Interviewer: A helical glutamate sits amid the acidic side chains of this site, on an HTH luxR-type domain-containing protein from Poribacteria bacterium.

The target sequence is: MPKRVSAKQLLTACRMSFDGKSNREIANALDFSETTVSNWRKLDIWQEFEAELIDAYKQKVLNLESVTPS

The starting antibody Fv is: VH: DVQLVESGGGLVQPGGSRKLSCAASGFTFSDHGMHWVRQAPEKGLEWVAYIFHSGSLIYYADTVKGRFTISRDNPKNTLFLQMTSLRSEDTAMYYCARGPRLNTPGPRYMDVWGAGTTVTVSS VL: DIQLTQSPASLAVSLGQRVTISCRASESLLLAGNSQLQWYQQKPGQPPKLLIYAATNLQSGVPARFSGSGSGTDFSLNIHPVEEDDIAMYFCQQSLRSPHTFGGGTKLEIK

Co-folded model of the target and the binder:
């Protein structure tokens, strides 16, 4: 049976991609093929988590530029 | 009471425009992705568009891409669908539907639906 | 795009009988141990209502006579025993990736 990806591994892979890792680096770290990682990027769960990471990062950048973030 | 109420439907000419609204109540609207789904008379369901809870991610069905714009106003708990270049094929009941709360792994189901608003494109 | 094929398109059964509605996906819907497949019921003149999520999980408030089965590409909705309240259209829907396609629907009638 081919290795099945867990939800945790998908979110980890998405985080690695957000942090600048390539498909090859992610595939090697998680023991999957580059093709498998490329297909993960098409999934709604990936794209939605990626959007959440981008949204959170934007909020952190805005807070660092503010002196009263309450 | 979780509720979604669509409005803004009606009769329009081909090539015309119409903006639909969906008012949400009874839940934290800004925590949910939202969908538009349509149903032509005596036909099946066709997914139309999705918008992420923050508005930062948007998907469209190929049949409406370039003509329809989904948007949301989170402070006002309102979802919108701006329709332009309307065709007779766009005649349908339009439903808004709530996606699951984000940060929940699992399937992206539509657990709350409005009663719908009808758009009729007729010459 | 992921295509969902429902069968039959319509059926009529007697009260108390078992109904099985089939949905087949053009590619596997399995993701991390969960199949990304929902079932909805739409009674005449009403919006759709979620019955089953992740192929087998009964939505809160849905009677236990409804059940979902299958994984990957082949799925079934079962209703037993069928009651008059079950007259409706039934749709499967995939949520693996956009566009979130629906099956063509199955009309259930009581003889």
């Amino acid at each position: 049976m081919p290795k099945r990806v867990s939800a945790k591994q998908l979110l980890t892979a998405c985080r690695m991609s957000f942090d600048g890792k390539s498909n090859r680096e992610i595939a090697n770290a998680l023991d999957f093929s580059e093709t498998t990682v490329s297909n993960w990027r098409k999934l709604d769960i990936w794209q939605e988590f990626e959007a959440e990471l981008i949204d959170a990062y934007k909020q952190k950048v805005l807070n660092l530029e503010s002196v009263t973030p309450s | 009471d979780v509720q979604l109420v669509e409005s803004g439907g009606g009769l329009v000419q081909p090539g015309g425009s119409r903006k639909l609204s969906c008012a949400a109540s009874g839940f934290t609207f800004s925590d949910h992705g939202m969908h538009w789904v349509r149903q032509a008379p005596e036909k099946g369901l066709e997914w139309v568009a999705y918008i992420f809870h923050s508005g930062s991610l948007i998907y469209y069905a190929d049949t409406v891409k370039g003509r329809f714009t989904i948007s949301r106003d989170n402070p006002k708990n309102t979802l919108f669908l701006q329709m332009t270049s309307l065709r007779s094929e766009d005649t349908a009941m339009y439903y808004c539907a709530r996606g699951p709360r984000l940060n929940t792994p699992g399937p992206r189901y539509m657990d709350v639906w409005g009663a719908g608003t009808t758009v009729t494109v007729s010459s | 795009d992921i295509q969902l094929t429902q069968s039959p398109a319509s059926l009529a059964v007697s009260l108390g009988q078992r109904v099985t509605i089939s949905c087949r996906a053009s590619e596997s819907l399995l993701l991390a141990g969960n199949s990304q497949l929902q079932w909805y019921q739409q009674k005449p003149g009403q919006p759709p209502k979620l019955l089953i999520y992740a192929a087998t999980n009964l939505q809160s408030g849905v009677p236990a006579r409804f059940s979902g089965s299958g994984s990957g590409t082949d799925f079934s909705l079962n209703i037993h025993p069928v009651e008059e309240d079950d007259i409706a259209m039934y749709f499967c829907q995939q949520s693996l990736r956009s566009p979130h396609t629906f099956g063509g629907g199955t009309k259930l009638e009581i003889k």

How should we read the trials?

Designer: Every structure and binding outcome here is predicted by computation, and none is measured. Numbering runs sequentially along each chain. HC and LC mark the antibody's heavy and light chains, and unmarked residues, like that glutamate, Glu48, are the target's.

Interviewer: What happens with LC Leu30Thr in CDR-L1 and LC Ser98Asn in CDR-L3?

Designer: The pair scores level with the start, which remains the parent sequence. LC position 30 loses a marginal contact with Arg4, while LC position 98 trades a backbone hydrogen bond to Asp44 for a hydrogen bond to Gln47, apparently an even exchange.

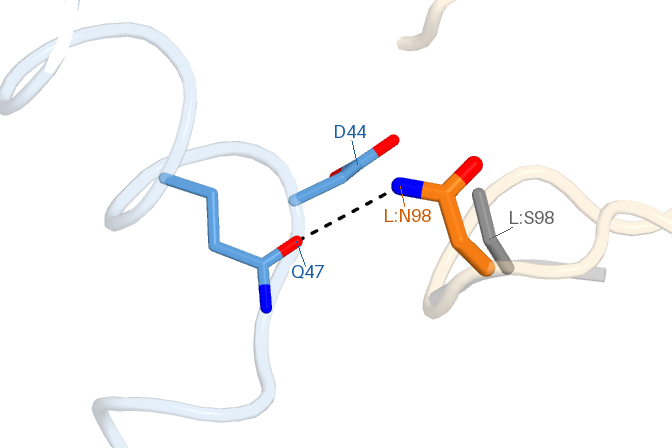
LC Ser98Asn near target Asp44 and Gln47, with the old side chain gray, the new one orange and target residues blue. The close-ups each come from a single predicted structure, whose polar contacts are dashed; the description keeps to bonds found in a majority of the models.

Interviewer: And HC Tyr59Lys in CDR-H2 with HC Gly99His in CDR-H3?

Designer: Predicted affinity increases sharply, and both enter the parent sequence. HC Lys59 keeps the tyrosine's hydrogen bond to Gln47 and adds a salt bridge to Asp44. HC His99 hydrogen-bonds to Glu48, where glycine offered nothing, and HC Pro105 meets Ala7. Both mutations plausibly suit the acidic surface, but their shares are unresolved.

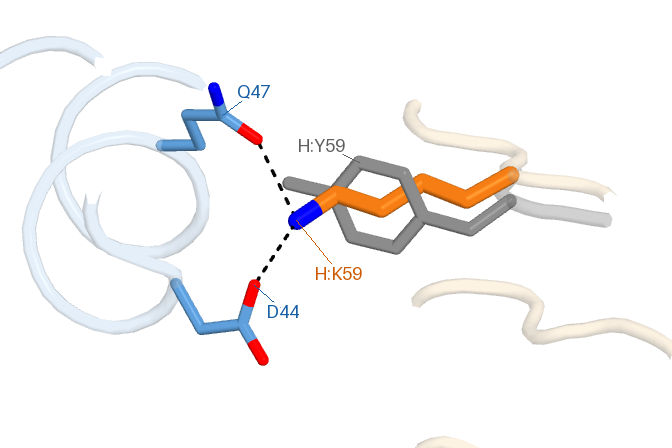
HC Tyr59Lys beside target Asp44 and Gln47.

Interviewer: What about HC Tyr50Val, in CDR-H2?

Designer: It scores far below the parent sequence. Valine is short and has no hydroxyl, so the hydrogen bond to Glu48 disappears. HC His99 also loses its bond to Glu48, suggesting that the tyrosine helps position the glutamate.

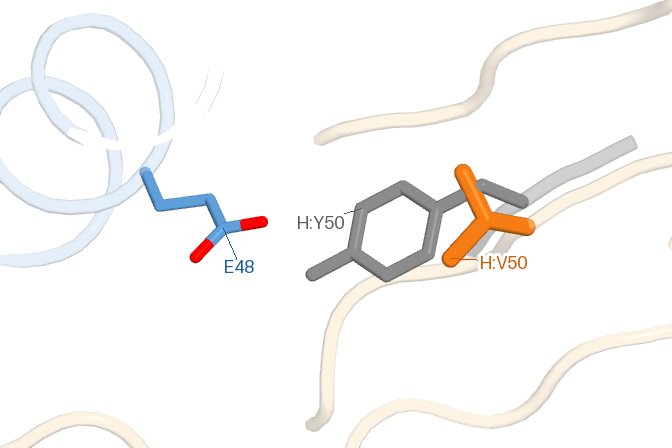
HC Tyr50Val with target Glu48.

Interviewer: Further along that loop, HC Ser56Asp?

Designer: The calculation strongly disfavors it. Serine hydrogen-bonds to Asp55, while the variant yields no reliable model of the complex. Repulsion between neighboring carboxylates is a likely cause.

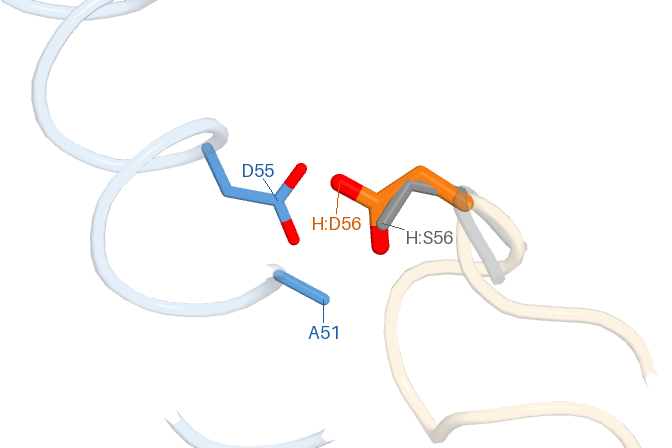
HC Ser56Asp, laid onto the earlier design's pose, near target Ala51 and Asp55.

Interviewer: How do HC Phe52Leu and HC Ser54Thr, also in CDR-H2, fare?

Designer: Together they are predicted to weaken binding. The phenylalanine lies across Glu48, Ala51 and Glu52, but leucine misses Glu52, and HC Leu57 loses Ala51. Threonine keeps the serine's hydrogen bond to Asp55. Reduced coverage of the helix may be responsible, though neither mutation is tested alone.

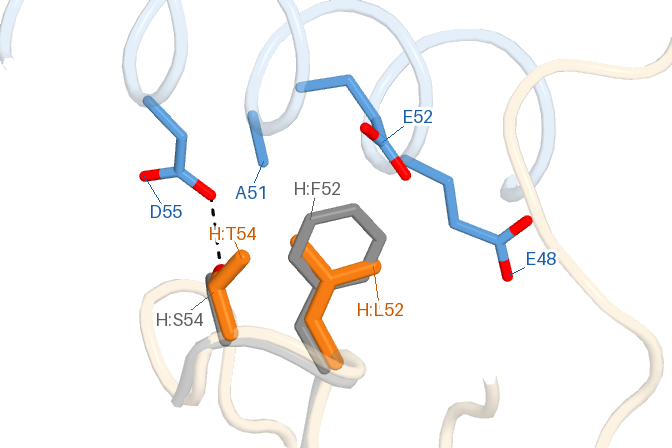
HC Phe52Leu and HC Ser54Thr facing target Glu48, Ala51, Glu52 and Asp55.

Interviewer: What does HC Arg108Leu do in CDR-H3?

Designer: Predicted affinity is essentially unchanged, so the parent sequence stands. Arginine's salt bridge to Glu48 and contact with Ile45 go, as does the HC His99 hydrogen bond. Leucine rests against Asp44 and Glu48 and makes a backbone hydrogen bond to Asp44, while HC Pro105 shifts from Ala7 to Glu48 and Phe49. These changes seem to cancel.

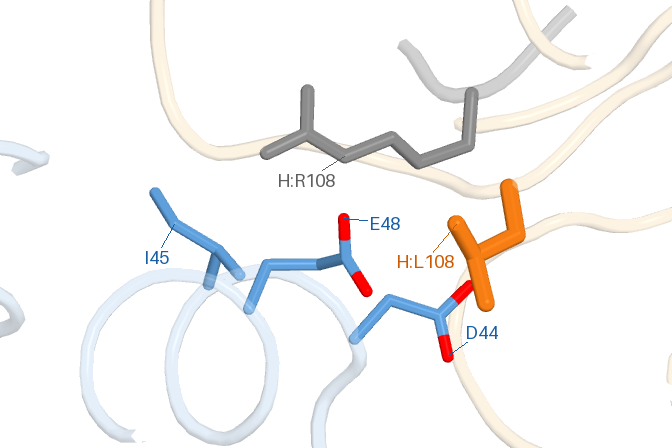
HC Arg108Leu among target Asp44, Ile45 and Glu48.

Interviewer: And HC Ser56Ile?

Designer: This is expected to enhance affinity, and it joins the parent sequence. Isoleucine gives up the hydrogen bond to Asp55 but nestles against Ala51, Ile54 and Asp55. Set beside the aspartate result, that suggests a spot better served by nonpolar bulk than by negative charge.

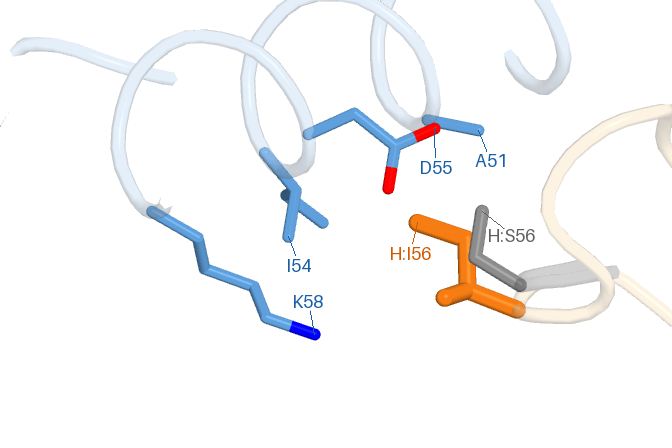
HC Ser56Ile near target Ala51, Ile54, Asp55 and Lys58.

Interviewer: What about HC Pro100Arg with HC Arg108Leu, both in CDR-H3?

Designer: The pair scores above the parent sequence and is carried forward. HC position 100 has no lasting target contact before or after. HC Leu108 sits against Asp44, Ile45 and Glu48 without the old salt bridge, but HC Arg101 now forms salt bridges with Glu48 and Glu52. Since the leucine alone was neutral earlier, removing the proline may help the loop deliver HC Arg101.

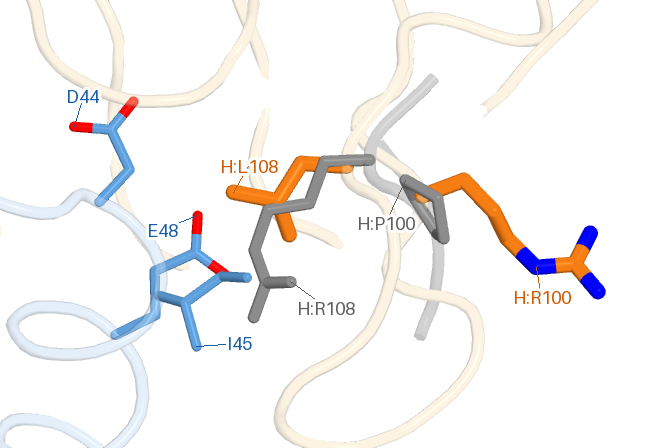
HC Arg108Leu and HC Pro100Arg, with target Asp44, Ile45 and Glu48.

Interviewer: How about HC Lys59Tyr with LC Gly33Asp in CDR-L1?

Designer: Predicted affinity decreases steeply. LC Asp33 gains a salt bridge to Arg4, where glycine had no contact. HC Tyr59 still bonds to Gln47 but forfeits the salt bridge to Asp44, and HC Arg101 loses its bridge to Glu48. The central charge pairs may matter more than the peripheral one.

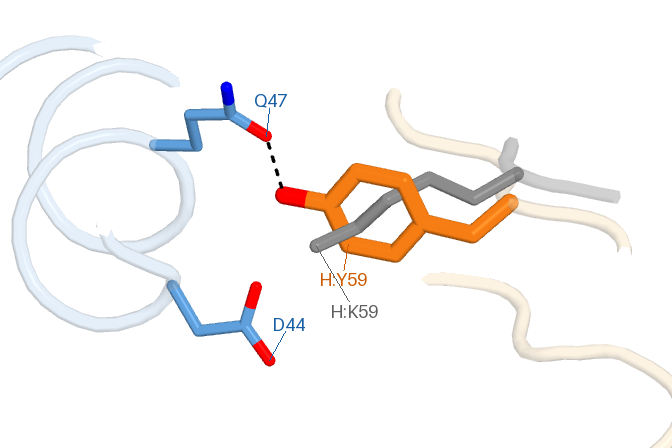
HC Lys59Tyr beside target Asp44 and Gln47.

Interviewer: And LC Leu96Lys, in CDR-L3?

Designer: It is expected to reduce affinity. Like leucine, lysine touches Leu43 and keeps the backbone-to-backbone hydrogen bond with Asp44. Neighboring LC Arg97 loses contact with Lys42, perhaps reflecting crowded positive charge, but the contacts explain little.

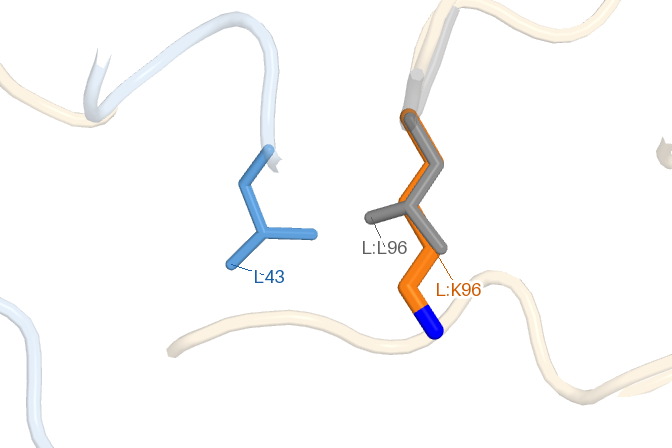
LC Leu96Lys next to target Leu43.

Interviewer: What follows from HC Arg101Asn in CDR-H3 with LC Leu96Tyr?

Designer: They are predicted to weaken binding greatly. The tyrosine preserves the leucine's contacts with Leu43 and Asp44. The shorter, neutral asparagine loses the salt bridges to Glu48 and Glu52, and HC Pro105 leaves Leu11 and Ile45. Losing the arginine is the likelier cause, though it is not isolated.

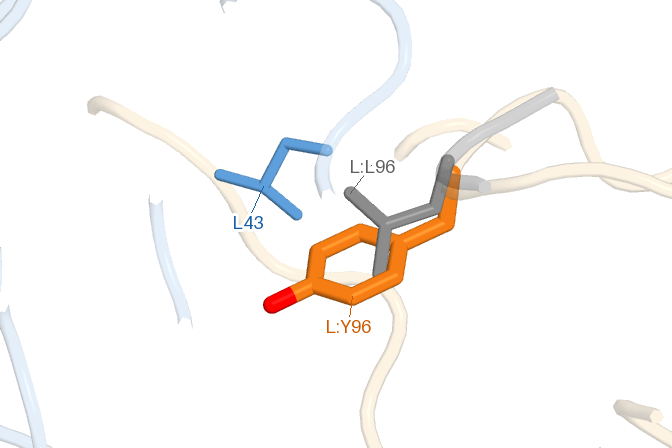
LC Leu96Tyr next to target Leu43.

Interviewer: What about HC Tyr50Thr with LC Gly33Thr?

Designer: This variant scores far below the parent sequence. Its placement is too uncertain to assign contacts. LC Gly33 had none to lose, whereas HC Tyr50 bonded to Glu48. Threonine has a hydroxyl but, like valine, probably lacks the reach. The LC mutation could also contribute.

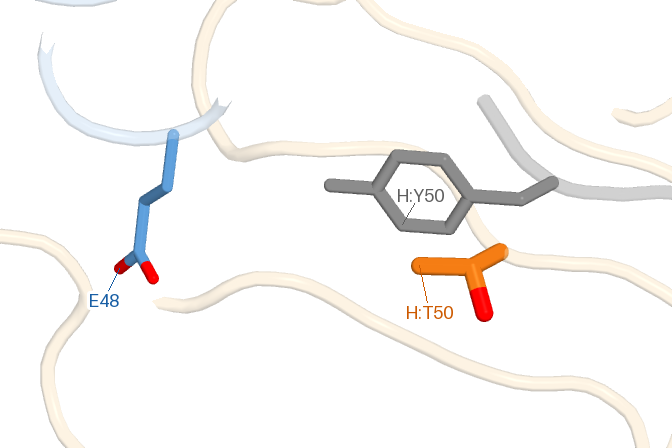
HC Tyr50Thr with target Glu48.

Interviewer: And HC Phe52Lys with LC Leu31Trp in CDR-L1?

Designer: The combination is heavily disfavored by the calculation. Replacing the ring, lysine forms salt bridges with Glu48 and Glu52, but HC Arg101 loses both of its own and HC His99 loses Glu48. The lysine may simply displace existing partners. Meanwhile, LC Trp31 keeps Leu10 and Ile45 but exchanges Leu43 for Ala7, so either mutation could be costly.

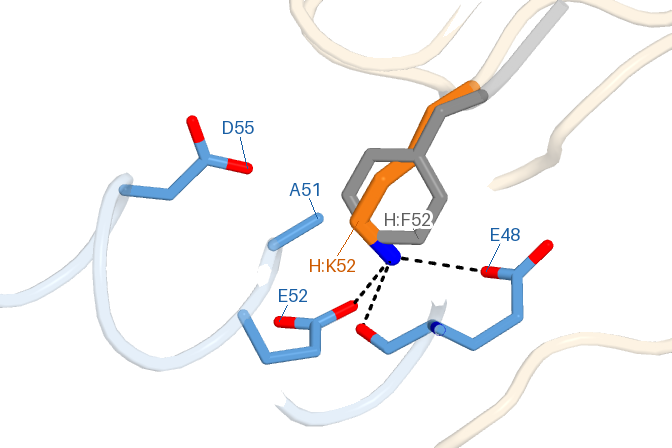
HC Phe52Lys facing target Glu48, Ala51, Glu52 and Asp55.

Interviewer: What happens with HC Phe52Leu and HC Lys59Tyr?

Designer: Predicted affinity decreases markedly. No dependable binding geometry emerges. The pair removes both the ring covering Glu48, Ala51 and Glu52 and the charge that pairs with Asp44, which plausibly undermines the hold of CDR-H2.

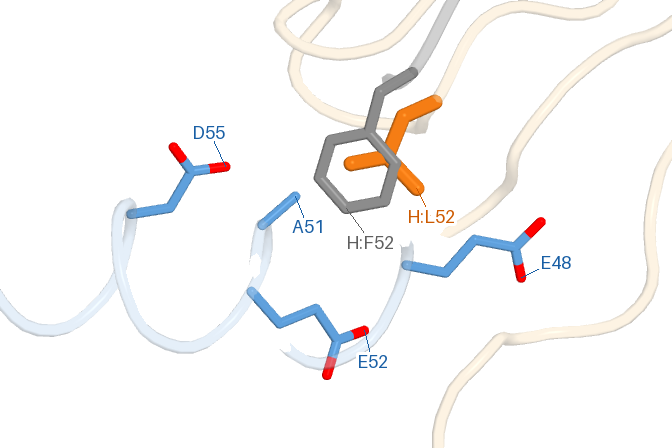
HC Phe52Leu facing target Glu48, Ala51, Glu52 and Asp55.

Interviewer: And HC Phe52Leu with HC Ser54Thr, on the current parent sequence?

Designer: This time they are expected to reduce affinity severely. The model cannot settle on a pose, so the fate of the contacts from Glu48 to Asp55 is unknown. The parent sequence has since gained HC Ile56, HC Arg100 and HC Leu108, which may make it less tolerant of this pair.

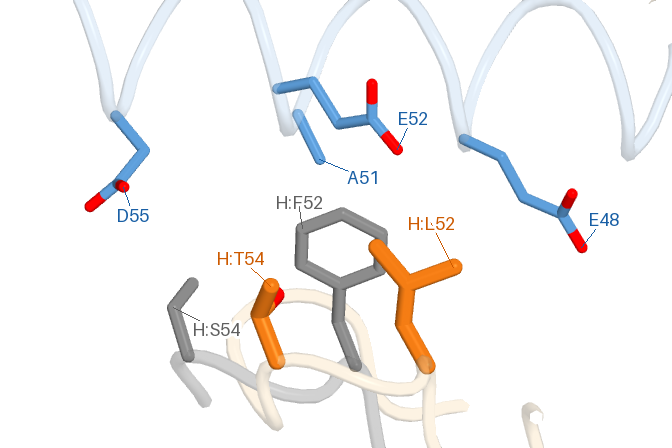
HC Phe52Leu and HC Ser54Thr with target Glu48, Ala51, Glu52 and Asp55.

Interviewer: What do HC Pro105Gly and HC Pro107Ile do in CDR-H3?

Designer: They are predicted to strengthen binding, and both are kept. Glycine surrenders the proline's contacts with Ala7, Leu10, Leu11 and Ile45, while HC position 107 makes no stable contact either way. LC Leu31 also loses Ile45. However, HC Arg101 now lies against Ile45, Glu48 and Glu52. Removing the prolines may let the loop seat that arginine more snugly.

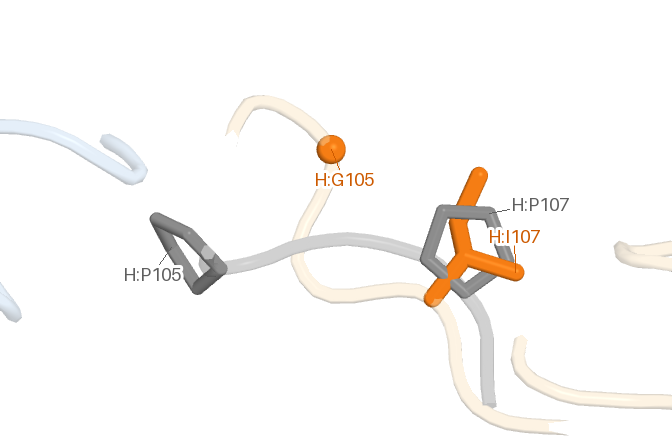
HC Pro105Gly and HC Pro107Ile, with the old binder laid onto the new pose and no target residue close enough to draw.

Interviewer: Which design comes out best overall?

Designer: That last one, which scores far above the start and has a confidently predicted interface. It carries HC Ser56Ile, Tyr59Lys, Gly99His, Pro100Arg, Pro105Gly, Pro107Ile and Arg108Leu, with the LC unchanged.

Its sequence is: VH: DVQLVESGGGLVQPGGSRKLSCAASGFTFSDHGMHWVRQAPEKGLEWVAYIFHSGILIKYADTVKGRFTISRDNPKNTLFLQMTSLRSEDTAMYYCARHRRLNTGGILYMDVWGAGTTVTVSS VL: DIQLTQSPASLAVSLGQRVTISCRASESLLLAGNSQLQWYQQKPGQPPKLLIYAATNLQSGVPARFSGSGSGTDFSLNIHPVEEDDIAMYFCQQSLRSPHTFGGGTKLEIK

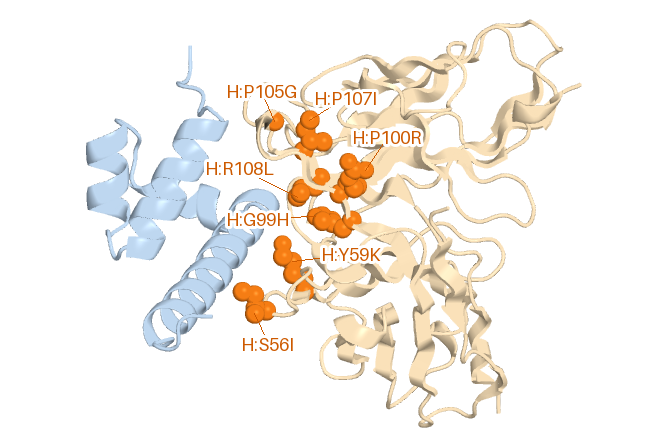
The whole final complex, with the target pale blue, the binder pale orange and side chains that differ from the start as orange spheres.

Interviewer: So what does this target want from a binder?

Designer: The predictions favor hydrogen-bond donors and well-placed positive charges along its acidic helix. Glu48 takes HC Tyr50, HC His99 and HC Arg101, which also pairs with Glu52. Asp44 takes HC Lys59 and hydrogen bonds from CDR-L3. They also favor nonpolar cover: an aromatic ring at HC position 52, isoleucine at HC position 56 beside Ala51 and Ile54, and LC Leu96 against Leu43. Fewer prolines in CDR-H3 appear helpful.

They disfavor short side chains at HC position 50, aspartate facing Asp55, and, in the combinations tried, replacing HC Phe52, HC Lys59 or HC Arg101. Positive charge is not favored everywhere either: lysine scores below the parent sequence at LC position 96, and also in the variant carrying it at HC position 52.